# Nanobody design against a Microvirga DUF6894 protein

The target was a DUF6894 domain-containing protein from Microvirga, and the sequence used may cover just one domain of it.

Target sequence: MPKYFFNIVLDGQSTLDGLGQPFPDEITARAHARHLTLLLADRCRDPMNSFVAVSGMDGRLIFKVAFQPSETQT

Starting nanobody (VHH): QVQLQESGGGLVQAGGSLRLSCAASGRTLSLNNMAWFRQTPGKEREFVAAILWIFDVPLYADSVKGRLTISRGNAKNTVSLQMNVLKPDDTAVYYCAASGTRQGRASAYWGQGTQVTVSS

Numbering runs sequentially along each chain, not by an antibody scheme. The site on the target spanned strand residues (I8, L10, S14 to L16), the loop that follows (D17 to Q21) and a helical face (L36, L39, L40, R43).

In the starting binder, CDR2 residues F55, V57 and L59 covered the target's helical face. Binder N32 in CDR1 and S99 in CDR3 hydrogen-bonded to the target's backbone, while binder A97, S99 and W110 gathered around target L19.

All structures and binding effects here came from computational prediction, not from laboratory measurement. Each mutant was built on and compared with the baseline, the best design up to that point.

## 1. A106→R + A108→V

The predicted effect of A106→R + A108→V on binding was strongly negative. These CDR3 alanines had rested against target L16 and G18, respectively, and the mutant could not be placed on the target with confidence. The larger side chains may not have fitted, though neither change was tested alone. The starting design remained the baseline.

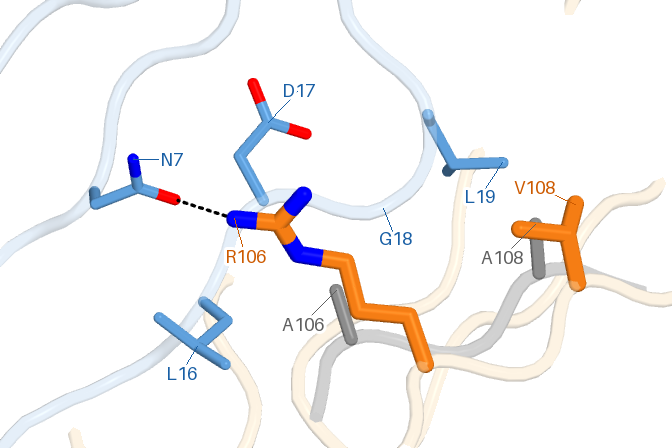
A106→R + A108→V near target N7 and L16 to L19, with old side chains in gray, new ones in orange and target residues in blue. Dashes in these pictures mark polar contacts in a single prediction; the text follows the consensus of the predictions, so the two can differ.

## 2. T28→G

As for T28→G, the binder was predicted to bind about as well as before. Neither threonine nor glycine at this CDR1 position kept up contact with the target. Elsewhere, binder L59 lost touch with target L39 at no evident cost. The change was not kept.

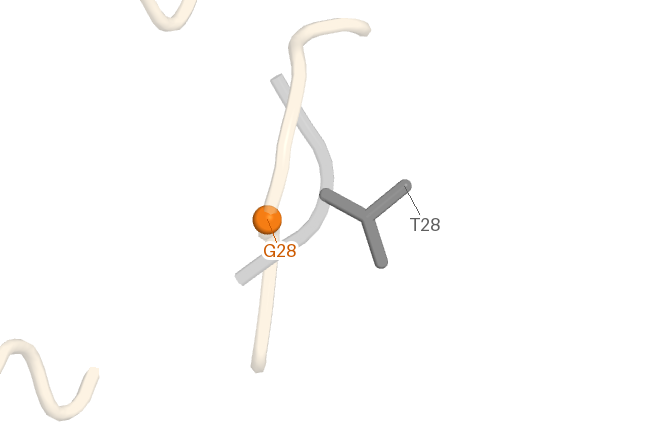
T28→G, with the old binder laid onto the new pose and no target residue near enough to draw.

## 3. I54→N + T101→Q

When I54→N + T101→Q was made, predicted binding went up. In CDR2, I54 had leaned on target T15, whereas N54 found no lasting partner. In CDR3, T101 had only grazed target L16, while Q101 lay against it and hydrogen-bonded to the backbone of target S14 and L16. Glutamine's longer reach plausibly brought its amide to the strand's exposed backbone, but the contributions of the changes could not be separated. Both entered the baseline.

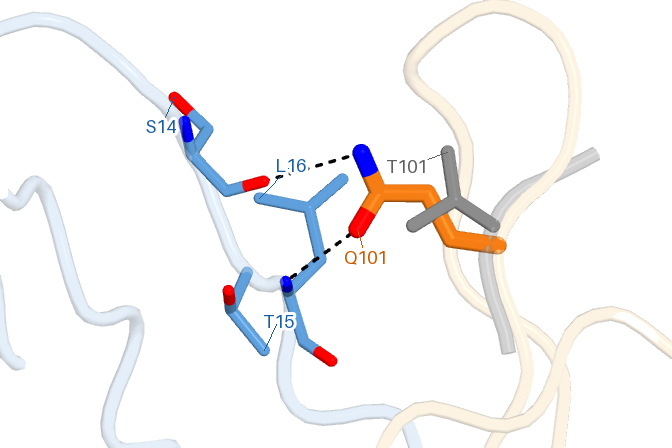
T101→Q beside target S14, T15 and L16.

## 4. L52→F

The effect of L52→F on modelled binding was neutral. Leucine at this CDR2 position had touched target L40, and phenylalanine met target I8 and L36 instead. This looked like an even trade within the same hydrophobic patch, and the baseline kept L52.

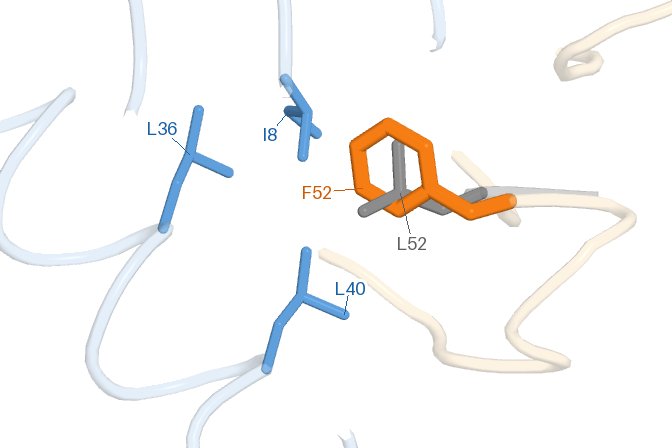
L52→F among target I8, L36 and L40.

## 5. Y109→G

As for Y109→G, the binder ended up binding worse in the prediction. This CDR3 tyrosine had only brushed target L19, and glycine made no persistent contact. So small a loss hardly explained the result; the ring may have supported CDR3, or glycine may have loosened the loop. The change was dropped.

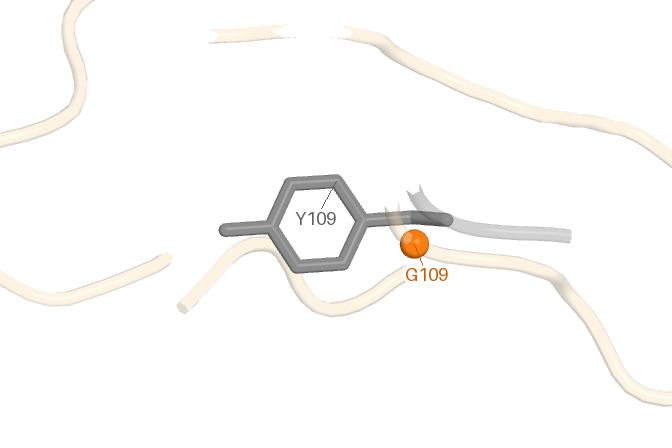
Y109→G, with no target residue close enough to be shown.

## 6. A106→Y

With A106→Y in the binder, computed binding fell sharply. Alanine had contacted target L16, and tyrosine extended over target D17 and G18 as well. However, binder Q101 lost its hydrogen bonds to the backbone of target S14 and L16. The ring probably pushed CDR3 out of line with the strand, a cost the wider contact did not repay. The baseline kept A106.

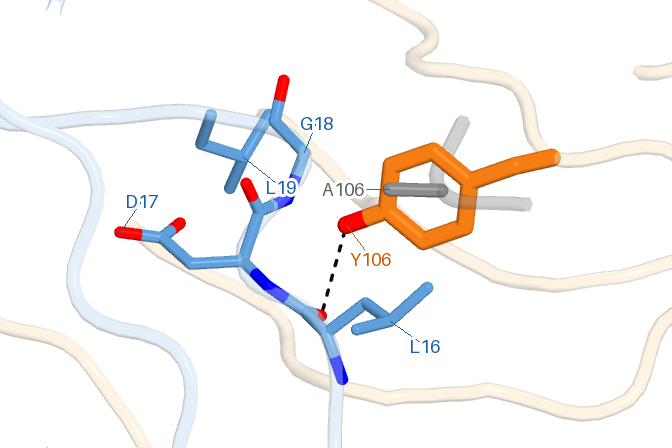
A106→Y alongside target L16, D17, G18 and L19.

## 7. A108→L

The computed effect of A108→L on binding was strongly negative. In the baseline, alanine sat against target L19. Leucine added contact with target G18, as did binder S99. Meanwhile binder A97 parted from target L19, binder A106 parted from target L16, and framework E44 lost its hydrogen bond to the backbone of target M1. Extra bulk beside the target loop seemed to unseat other contacts, and the change was discarded.

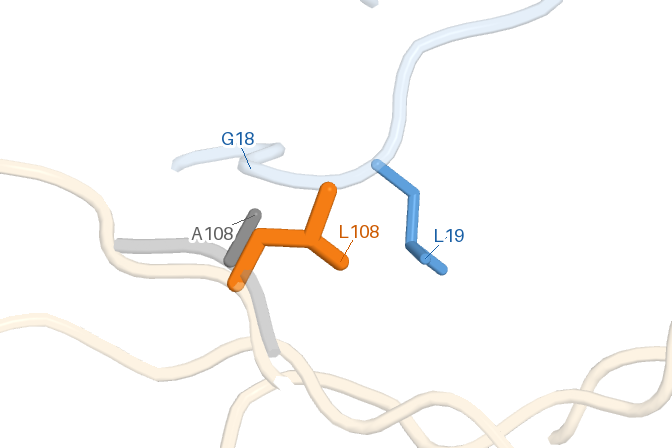
A108→L next to target G18 and L19.

## 8. N32→T

As for N32→T, the binder came out with better predicted binding. Like asparagine, threonine lay against target T15 and hydrogen-bonded to the backbone of target L16. It also packed against that leucine, and binder S99 gained contact with target G18. A compact side chain bearing a hydroxyl and a methyl may have fitted the strand more snugly. T32 joined the baseline.

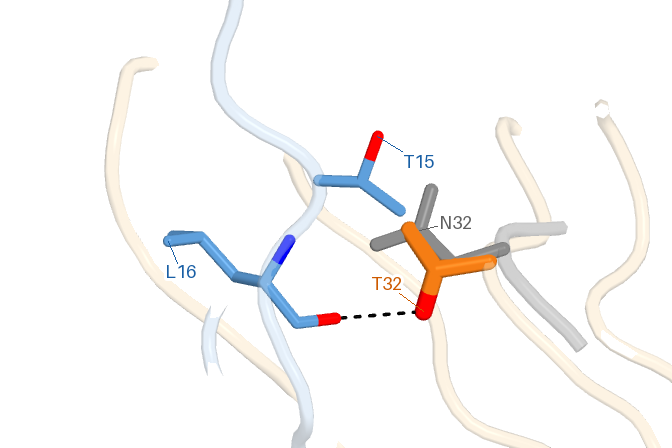
N32→T beside target T15 and L16.

## 9. A98→I + A108→L

Making A98→I + A108→L sent predicted binding far down. Binder A98 had skimmed target L19, and isoleucine held no stable contact. At binder position 108, leucine turned marginal contact with target G18 and L19 into firm packing. Yet binder A97 came away from target L19, and binder S99 lost its hydrogen bond to the backbone of target L16. A108→L had been very damaging alone and could have sufficed here, leaving the role of A98→I unclear. Neither was kept.

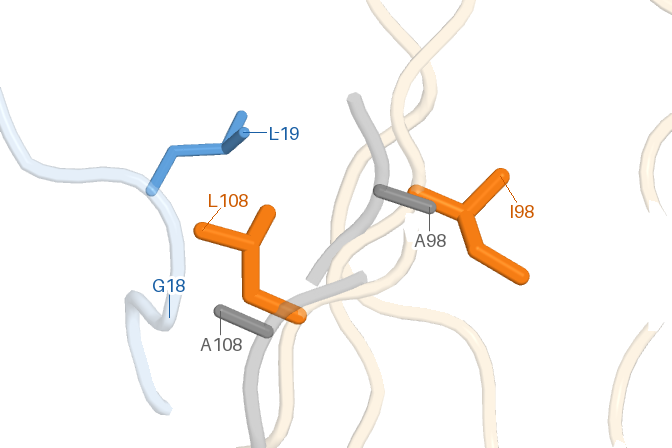
A98→I + A108→L near target G18 and L19.

## 10. A106→L

The effect of A106→L on predicted binding was negative. Leucine retained alanine's contact with target L16 and added target G18. Elsewhere, binder L52 met target I8, and binder N54 hydrogen-bonded to target T15. Against those gains, binder Q101 lost its bonds to the backbone of target S14 and L16, and binder S99 its bond to target L16. As with tyrosine, bulk here appeared to disturb CDR3's hydrogen bonding. The baseline stood.

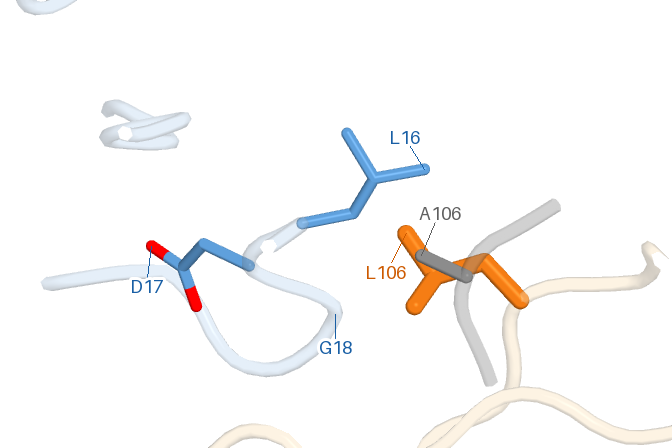
A106→L with target L16, D17 and G18.

## 11. N33→Q

As for N33→Q, the binder was computed to bind better. Asparagine at this CDR1 position had scarcely reached target D17 and L19. Glutamine hydrogen-bonded to the aspartate and settled against the leucine. The extra methylene probably carried the same amide chemistry into range while offering some nonpolar surface. Q33 was carried forward.

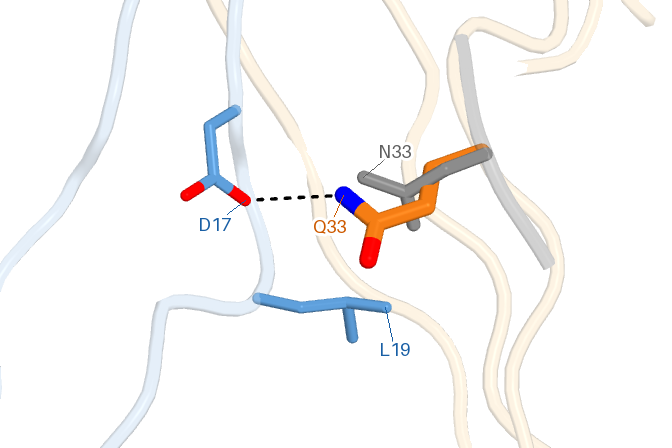
N33→Q beside target D17 and L19.

## 12. T32→Q

When T32→Q was introduced, modelled binding dropped steeply. Glutamine preserved threonine's contact with target T15 and its hydrogen bond to the backbone of target L16. The differences lay elsewhere: binder Q101 lost its bonds to the backbone of target S14 and L16, and binder F55 left target T15, although binder L52 gained target I8. Longer than asparagine or threonine, glutamine may have crowded its neighbours along the strand. T32 stayed.

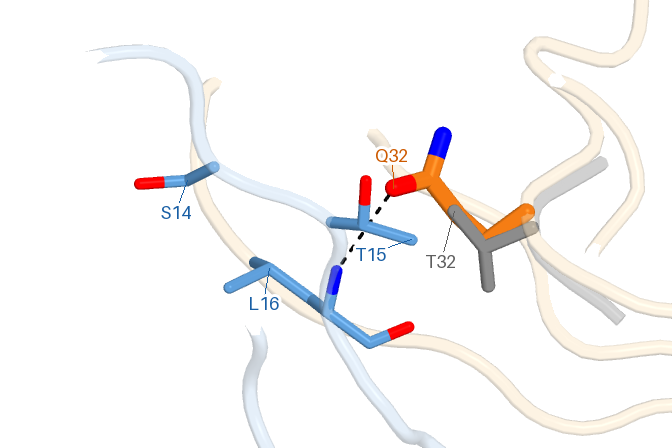
T32→Q near target S14, T15 and L16.

## 13. F55→Y + G104→P

The modelled effect of F55→Y + G104→P on binding was strongly negative. Binder F55 had nestled among target I8, L10, T15 and L40, with its backbone hydrogen-bonded to target R43. Tyrosine kept all this, adding a hydrogen bond to target T15 and packing against target R43, while binder L59 regained target L39. In CDR3, proline lost glycine's faint contact with target L16.

These contacts did not explain the decline. Burying a hydroxyl may have been costly, or proline may have strained CDR3, but neither change was isolated. Both were dropped.

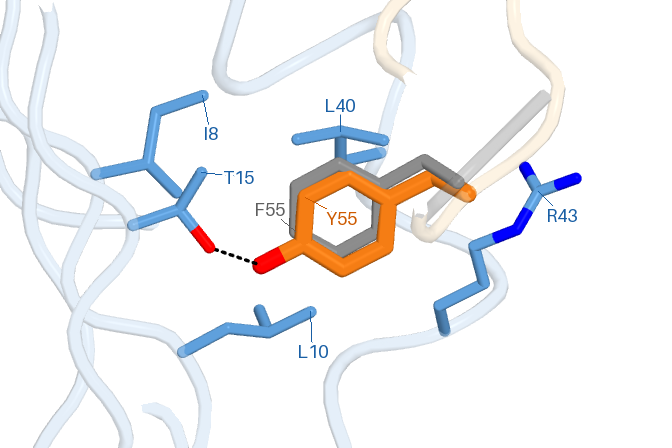
F55→Y among target I8, L10, T15, L40 and R43.

## 14. R105→K

As for R105→K, expected binding ended up about where it had been. Arginine and lysine each made only glancing contact with target L16, so the swap preserved a positive charge at a seemingly peripheral CDR3 position. The baseline kept R105.

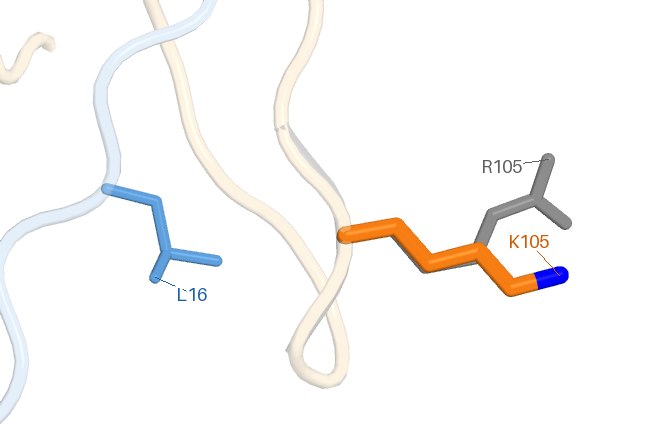
R105→K near target L16.

## 15. L52→I + A106→F

With L52→I + A106→F in place, predicted binding went down. Binder L52 had lightly touched target I8, L36 and L40, and isoleucine settled on target I8. Binder F106 spread beyond alanine's partner, target L16, to target D17 and G18, and framework F37 gained target L19. However, binder F55 lost target I8 and T15, and binder S99 lost its bond to the backbone of target L16. This resembled the other enlargements of binder A106, though L52→I could also have contributed. Neither change was retained.

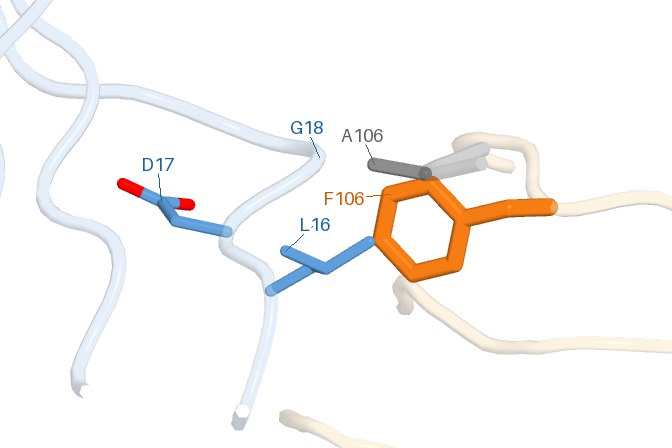
A106→F alongside target L16, D17 and G18.

## 16. A97→L

The predicted effect of A97→L on binding was negative. Both alanine and leucine contacted target L19, but in the mutant framework W110 no longer did, and framework E44 lost its hydrogen bond to the backbone of target M1. Leucine probably took up room that had let the target loop nestle against the tryptophan. The baseline was unchanged.

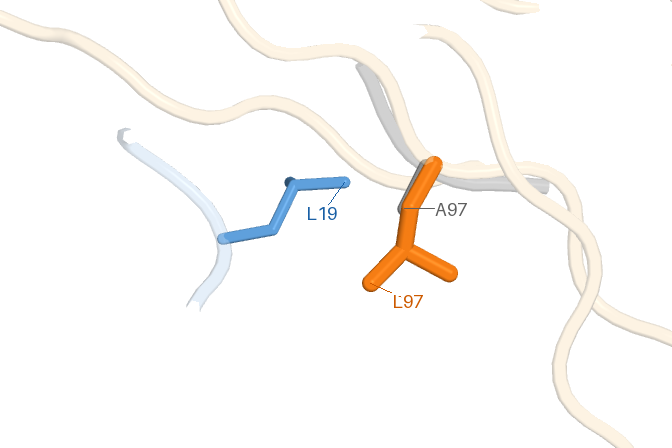
A97→L next to target L19.

## The resulting design

The best design was mutant 11, carrying N32→T + N33→Q + I54→N + T101→Q relative to the start. It was predicted to bind far better than the starting nanobody, and its interface was modelled with confidence.

Final sequence: QVQLQESGGGLVQAGGSLRLSCAASGRTLSLTQMAWFRQTPGKEREFVAAILWNFDVPLYADSVKGRLTISRGNAKNTVSLQMNVLKPDDTAVYYCAASGQRQGRASAYWGQGTQVTVSS

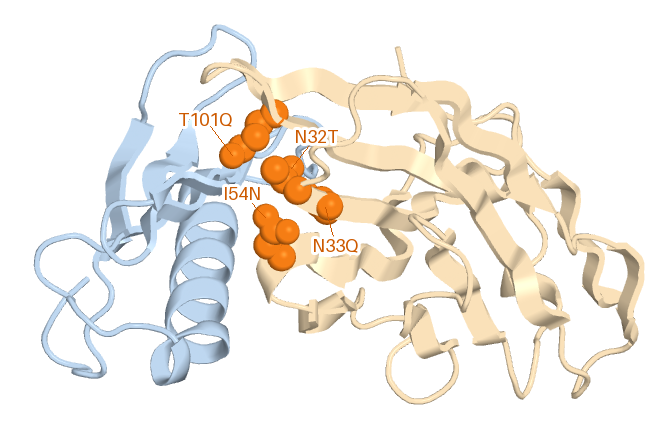
The whole final complex, with the target in pale blue, the binder in pale orange and side chains that differ from the start as orange spheres.

## What this target wants from a binder

The predictions favored polar side chains of suitable length along the target's S14 to G18 stretch. Binder T32, S99 and Q101 hydrogen-bonded to its backbone, and binder Q33 reached target D17. Compact threonine did best at binder position 32, whereas position 33 benefited from the longer glutamine. Binder Q101 belonged to an improvement too, but only as tested with N54.

The favored design also covered the target's hydrophobic surfaces. Binder F55 lay among target I8, L10, T15 and L40, with binder V57 and L59 on the helix, while binder Q33, A97, S99 and W110 surrounded target L19. Framework F47 and E44 added contacts with target Q21 and M1, respectively.

The predictions favored keeping alanine at binder positions 97, 106 and 108, and disfavored Y109→G and the pair F55→Y + G104→P. The single swaps at binder positions 28, 52 and 105 made little difference. Larger side chains often gained contacts of their own while others were lost, so the main thing to avoid was bulk that came at the expense of the hydrogen bonds to the target's strand or the packing around target L19.